Interviewer: The target is a polyketide cyclase/dehydrase from Marinobacter, possibly one domain of it: MAMYTIEIDETFDVPRNRVFALFADHGRFGKMLGAPVKRIQDSDQADPNGIGSVRKIGIGPLSLEETVIGFEPDSLIEYTITSMSPIRNHMGRIRFEDSGEGGTRVNYTITFEDIVPFTGKVVSAALEQGIRKGIKRVPKLA

The starting binder is a nanobody, numbered sequentially along its chain: QVQLVESGGGLVQAGGSLRLSCAASGSISSFILMGWYRQAPGKQRELVAAIWRNGNPYYADSVKGRFTLSRDNAKNTVYLQMNSLKPEDTAVYYCNVINDGPYWGQGTQVTVSS

In silico complex, binder last:
């Protein structure tokens, strides 16, 4: 089984709390990525998007569920796939840092292993392309 | 409904080791995710290590190579072996499982003296 890593590192002229809020809200995250996303389970933390919250991405048999497993306001979001999936050990990590002059640096990494050989290359390419395209919308949506 | 009981915390000098245990009221092989979080004074709770249903673990960068997460399905228990402890590892450590929702233990204090 092969290990795949996606790393996206971008800087925006938008305050960190606003960039974080965009990524943290499951519905707004879906709008940014251009994908149907619904929070199907609230966190038991004060923020309903916090640790333990679950989002459904997609419609029908190709949908998947992701659970937030790390949540540090304005700093970090971590999540993993918790439904049936052709990949395993999936970890999404989004780090938010000040970039100077009121801007934000976002470091977004995704790691996973394929279960079915050769599917990881397709999944990795699709995820990277989708996230890079979506993340360009941050200045507009934040 | 899941009940979690943590144990194994304590006071240890830097460089030392501790082993945390988390016993669950249900079969741990059926949980989606089980892991350990920690919260230091004045900081947010952070993920330390987690293990997926398929048995593969995840570790935060700050603990990789020092902490080892394992499980014993027969005892419904997850362990966190913490080696080469540093003062910055001082925190309350919480066991967590994800099943039909998140469940938390009450926490166990780990204090690493310099």
């Amino acid at each position: 089984m092969a290990m795949y890593t996606i790393e996206i590192d971008e800087t925006f002229d938008v305050p960190r709390n606003r960039v974080f809020a965009l990524f943290a809200d499951h519905g707004r995250f879906g709008k940014m990525l251009g994908a149907p996303v619904k929070r199907i389970q609230d966190s038991d933390q004060a923020d309903p998007n916090g640790i333990g919250s679950v989002r459904k991405i997609g419609i029908g048999p190709l949908s998947l569920e992701e659970t937030v497993i790390g949540f540090e306001p304005d700093s970090l979001i971590e999540y993993t796939i918790t439904s049936m999936s052709p990949i395993r050990n999936h970890m999404g990590r989004i780090r938010f840092e000040d970039s100077g002059e009121g801007g934000t640096r976002v470091n977004y990494t995704i790691t996973f292993e394929d279960i079915v050989p050769f599917t990881g290359k397709v999944v990795s390419a699709a995820l990277e392309q989708g996230i890079r395209k979506g993340i360009k919308r941050v200045p507009k949506l934040a | 409904q899941v009940q979690l009981v943590e144990s194994g915390g304590g006071l240890v000098q830097a460089g030392g080791s501790l082993r945390l245990s988390c016993a669950a009221s249900g079969s741990i092989s059926s949980f989606i995710l089980m892991g350990w979080y920690r919260q230091a004074p004045g900081k947010q709770r952070e993920l330390v290590a987690a293990i997926w249903r398929n048995g593969n673990p995840y570790y935060a960068d700050s603990v990789k190579g020092r902490f080892t997460l394992s499980r014993d399905n027969a005892k419904n228990t997850v362990y966190l072996q913490m080696n080469s402890l540093k003062p910055e590892d001082t925190a309350v450590y919480y066991c967590n499982v994800i099943n039909d929702g998140p469940y938390w233990g009450q926490g166990t204090q780990v204090t690493v003296s310099s």

How does it sit?

Designer: Every pose and binding outcome here is a prediction from a modeled complex, not a measurement. The nanobody lies across the target's strands. Its L33, Y37 and L47 gather around target I69, while Y37 and W104 contact target I51. In CDR2, W52, N56 and Y58 hydrogen-bond to target T80, N89, and E78 and R93, respectively. In CDR3, I98 rests on target T67 and P102 on target G52.

Interviewer: What happens with N56R and Y58W together, in CDR2?

Designer: The pair ranks lower than the start. N56 bonded to target N89, and Y58 to target E78 and R93, but the variant has no reliable pose. Lost polar contacts or added bulk could be responsible, and neither replacement can be singled out.

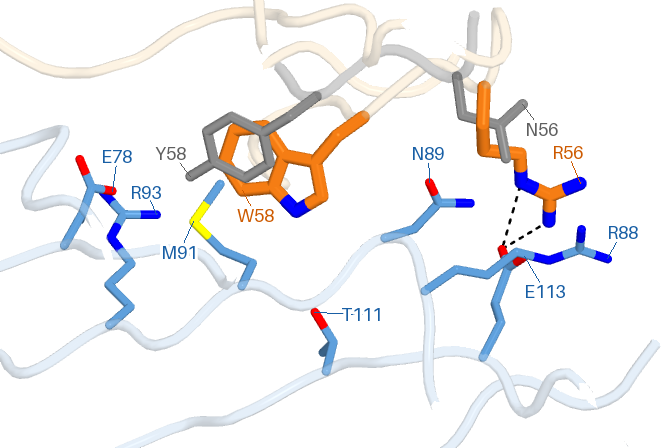
N56R and Y58W near target R88, N89, M91 and R93, with old side chains gray, new ones orange and target residues blue. Each close-up shows one of several predicted models, with close polar atoms joined by dashes; only those that persist from model to model count as bonds in the text.

Interviewer: And G101Y, in CDR3?

Designer: Predicted affinity decreases. Glycine only grazes target Q41, and with tyrosine the model cannot place the binder confidently. The loop may need glycine's small size or flexibility.

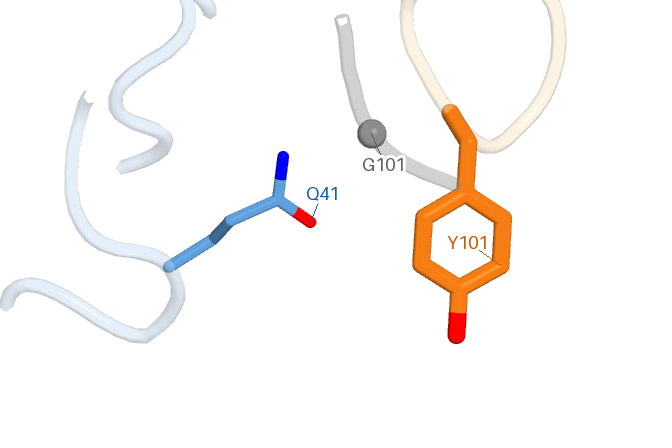
G101Y beside target Q41.

Interviewer: What about N56D in CDR2 with D100N in CDR3?

Designer: This step is predicted to stabilize the complex greatly. D56 keeps the hydrogen bond and packing with target N89 and adds a salt bridge to target R88. Position 100 loses its charge but still only brushes target Q41. The bridge is an appealing explanation, though the credit cannot be divided. Both replacements enter the parent sequence, the best design so far, on which the next step builds.

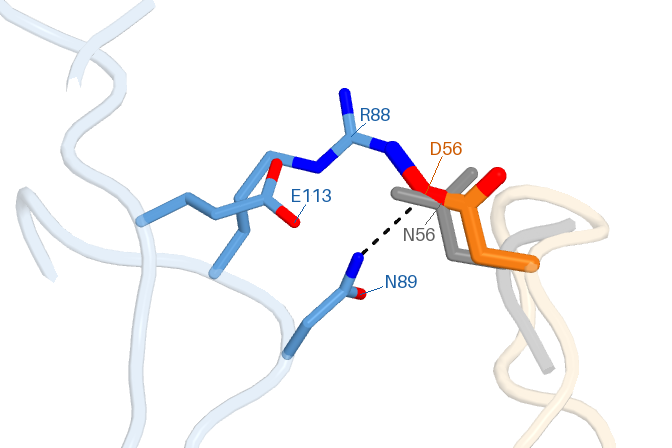
N56D with target R88, N89 and E113.

Interviewer: How do G101R and P102V fare together in CDR3?

Designer: They rank below the parent sequence. Arginine hardly reaches target Q41, like glycine before it, and valine takes over proline's contact with target G52. Binder W104 loses a hydrogen bond to target D44, but either replacement could cause that.

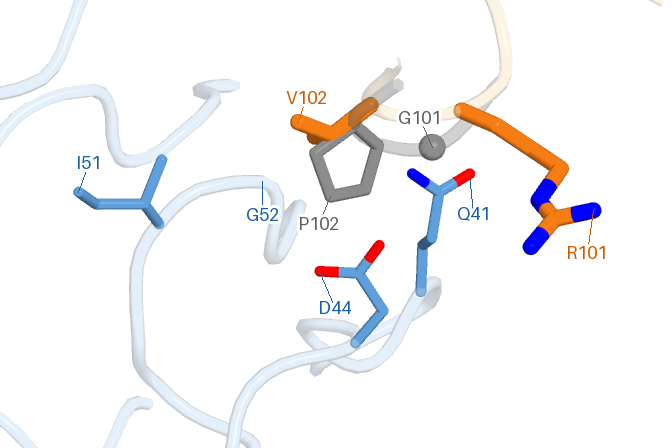
G101R and P102V near target Q41, D44, I51 and G52.

Interviewer: What does I32R do in CDR1?

Designer: Predicted affinity increases. Isoleucine rested on target T82; arginine keeps that contact, extends to target V54 and forms a salt bridge with target E65. Its long chain can pack while its tip pairs with the acid, apparently outweighing a few contacts lost elsewhere. R32 joins the parent sequence.

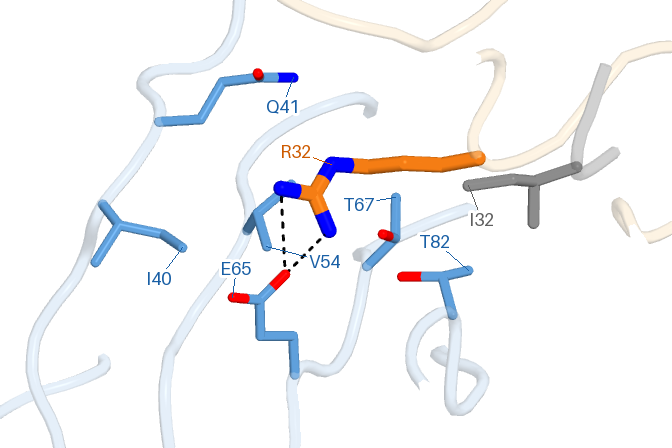
I32R with target V54, E65 and T82.

Interviewer: And N100R, in CDR3?

Designer: By the model, it is far less likely to bind. Asparagine's faint touch on target Q41 gives way to no lasting contact, and binder R32 loses target V54 and E65. The effect seems indirect, perhaps through loop shape.

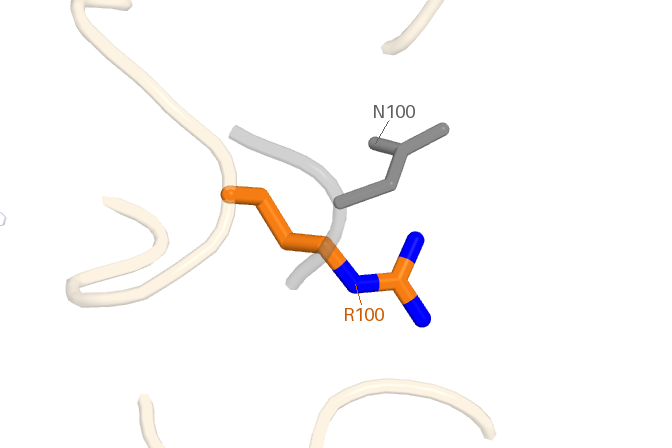
N100R, with the old binder overlaid on the new pose and no target residue close enough to draw.

Interviewer: What about P102R, in the same loop?

Designer: It ranks much lower. Proline sat against target D44 and G52, whereas arginine only skims target Q41, D42 and D44, forming no salt bridge with either acid. The binder shifts, and its R32 parts from target E65. A compact side chain probably fits better here.

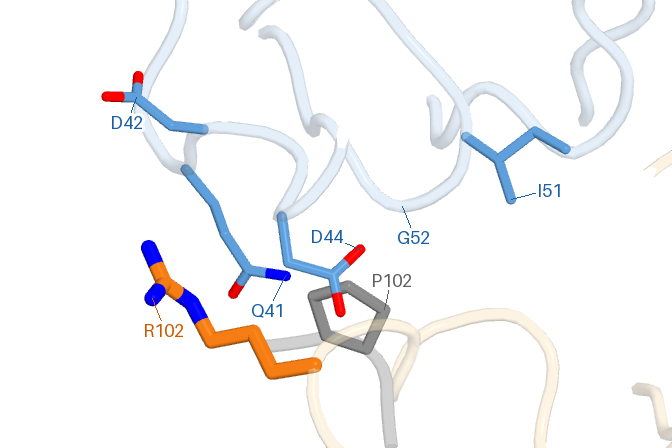
P102R near target Q41, D42, D44 and G52.

Interviewer: How does D56E compare, in CDR2?

Designer: It is predicted to destabilize the complex greatly. Glutamate still contacts target N89, but loses the bridge to target R88 and lies near the like-charged target E113. One extra methylene seems to put the same charge in a poorer place.

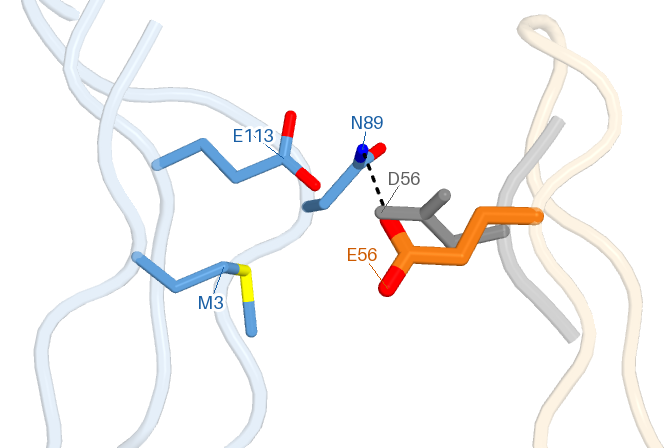
D56E near target N89 and E113, with the old binder overlaid on the new pose.

Interviewer: What does the model make of N100A?

Designer: Predicted affinity decreases sharply. Alanine loses even the light contact with target Q41, the pose moves, and binder R32 again lets go of target V54 and E65. Since both a small and a large replacement do badly, asparagine may support the loop's conformation; its own target contact explains little.

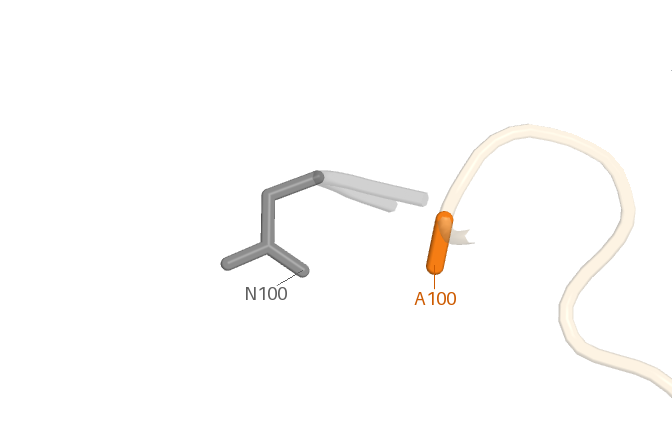
N100A, with the old binder overlaid on the new pose and no target residue within drawing range.

Interviewer: And R32L, in CDR1?

Designer: Leucine ranks lower. It keeps target T82 but gives up V54 and the bridge to E65, much like the original isoleucine. Hydrophobic packing alone appears to offer less than arginine's reach and charge.

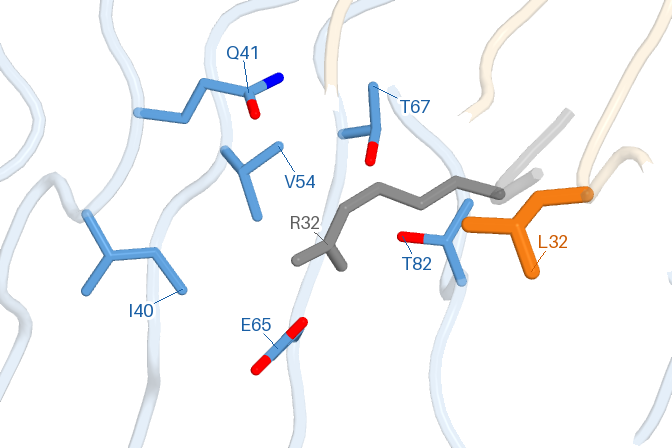
R32L with target V54, E65 and T82.

Interviewer: What happens with I98T, in CDR3?

Designer: The binder becomes less likely to bind, by the model. Isoleucine lies against target G52 and T67, which the smaller, more polar threonine scarcely reaches. A new hydrogen bond from binder R32 to target Q41 apparently does not compensate.

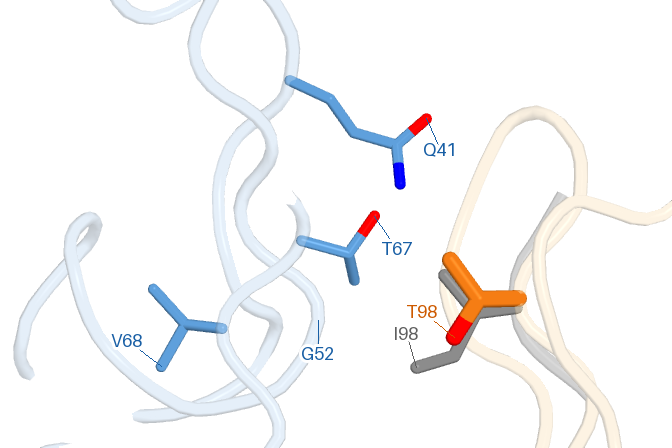
I98T near target Q41, G52 and T67.

Interviewer: And I98E?

Designer: That ranks far lower. No dependable pose emerges, so there are no new contacts to read. Putting a charge where isoleucine covered target G52 and T67 is plausibly costly, and both replacements suggest a preference for nonpolar bulk.

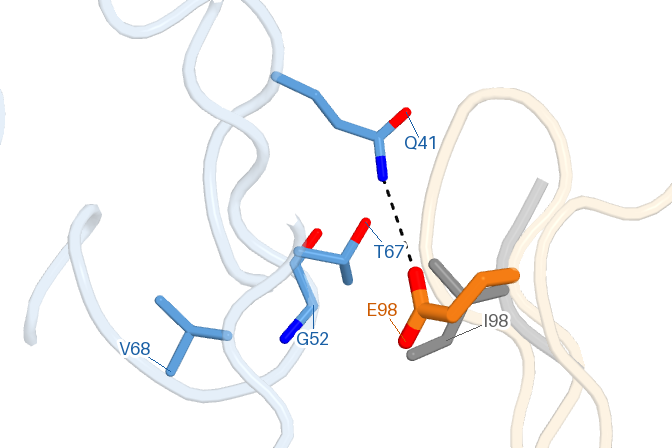
I98E near target G52, T67 and V68.

Interviewer: What about P102V on its own?

Designer: It is predicted to stabilize the complex, and enters the parent sequence. Valine contacts target D44 and G52 as proline did, so local contacts do not explain the gain. Elsewhere, binder R32 gains a hydrogen bond to target T82, and binder D56 one to target N89. This casts suspicion on G101R in the earlier pair, although that parent sequence lacked R32.

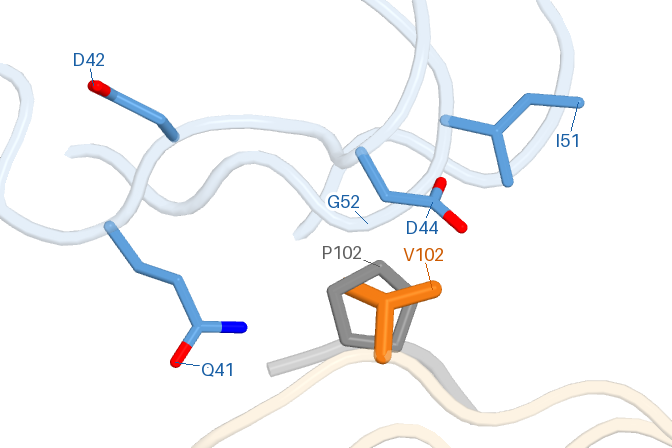
P102V with target D44, I51 and G52.

Interviewer: How does L33S fare, in CDR1?

Designer: Predicted affinity is essentially unchanged. Serine gives up leucine's contact with target I69, while binder W52 moves onto I69, perhaps compensating, and loses its hydrogen bond to target T80. The parent sequence keeps leucine.

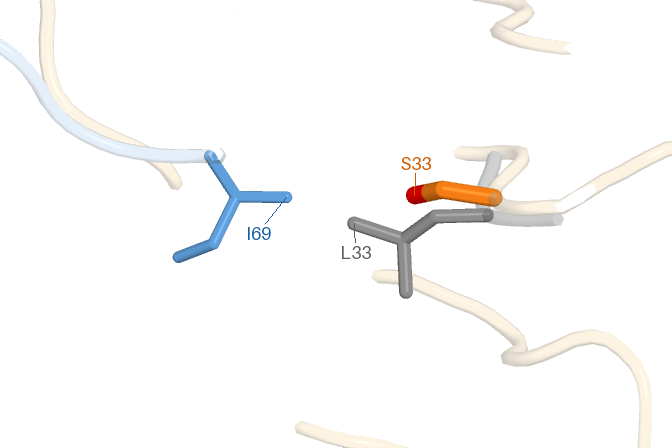
L33S beside target I69.

Interviewer: And R32G in CDR1 with W52Y in CDR2?

Designer: Together they rank much lower. Glycine abandons target V54, E65 and T82. Tyrosine keeps tryptophan's contacts with target T80 and N89 and bonds to the backbone of target I81, but loses target M91. The pose shifts, and binder D56 loses its bridge to target R88. Removing arginine probably contributes, but tyrosine's own effect is unknown.

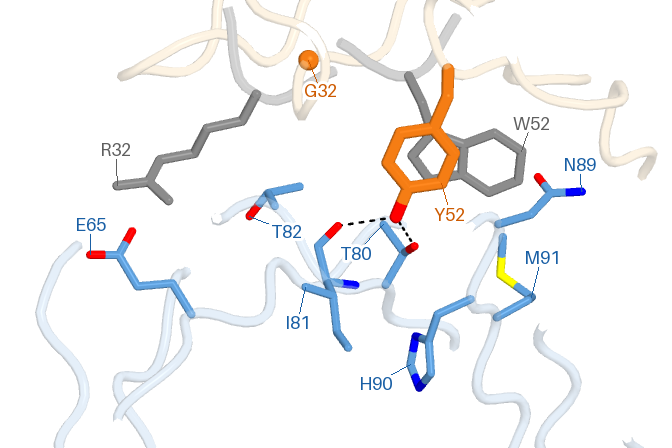
R32G and W52Y near target E65, T80, I81, T82, N89 and M91.

Interviewer: What does R32E do?

Designer: Predicted affinity decreases. Glutamate retains only a glancing contact with target T82, losing the hydrogen bond there and the packing on target V54. An acid also cannot replace arginine as the partner of target E65.

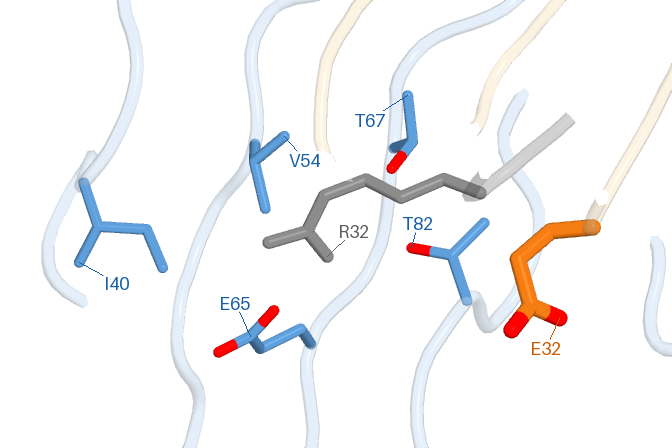
R32E with target V54, E65 and T82.

Interviewer: And V102D, in CDR3?

Designer: It is predicted to destabilize the complex severely. Aspartate leaves target D44 and G52 for target I51, the binder shifts, and its R32 loses target T82. Acid beside acid may be unfavorable, but arginine also does badly here, suggesting that the site prefers a compact, uncharged residue.

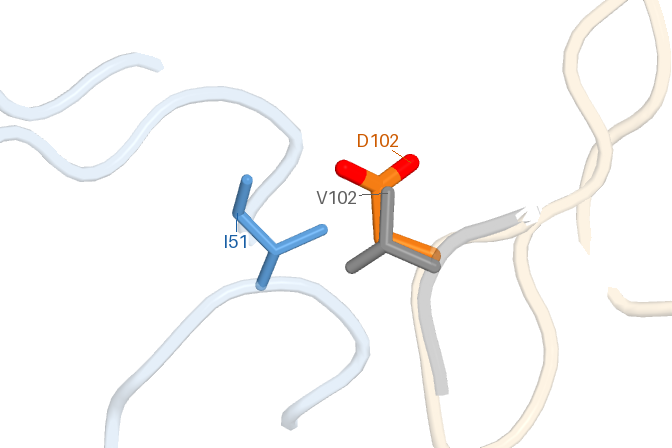
V102D beside target I51, with the old binder overlaid on the new pose.

Interviewer: Which design is best overall?

Designer: The one carrying I32R, N56D, D100N and P102V, which ranks far above the start and has a confidently predicted interface: QVQLVESGGGLVQAGGSLRLSCAASGSISSFRLMGWYRQAPGKQRELVAAIWRNGDPYYADSVKGRFTLSRDNAKNTVYLQMNSLKPEDTAVYYCNVINNGVYWGQGTQVTVSS

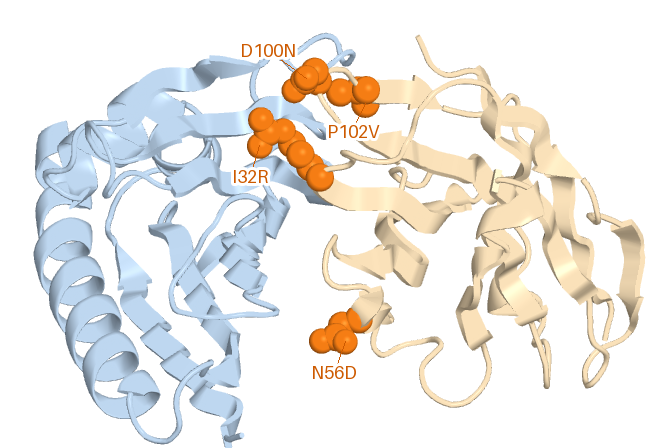
The final complex, target pale blue and binder pale orange, with side chains that differ from the start as orange spheres.

Interviewer: So what does this target want from a binder?

Designer: The predictions favor two well-placed charges: arginine at binder position 32, reaching target E65 while packing on V54 and T82, and the short acid aspartate at 56, meeting target R88 and N89. In CDR3 they favor isoleucine at 98 over target G52 and T67, and valine at 102 against target D44 and G52. They also favor keeping N100, for reasons the contacts leave unclear, and G101, whose backbone bonds to target Q41.

The modeled interface further relies on binder Y37, L47 and W104 around target I51 and I69, and on the aromatic W52 and Y58 by target T80, M91 and R93, though none is varied alone. Binder position 33 tolerates serine. The predictions argue against removing arginine at 32, lengthening the acid at 56, polar residues at 98, bulk at 101 and either charge at 102.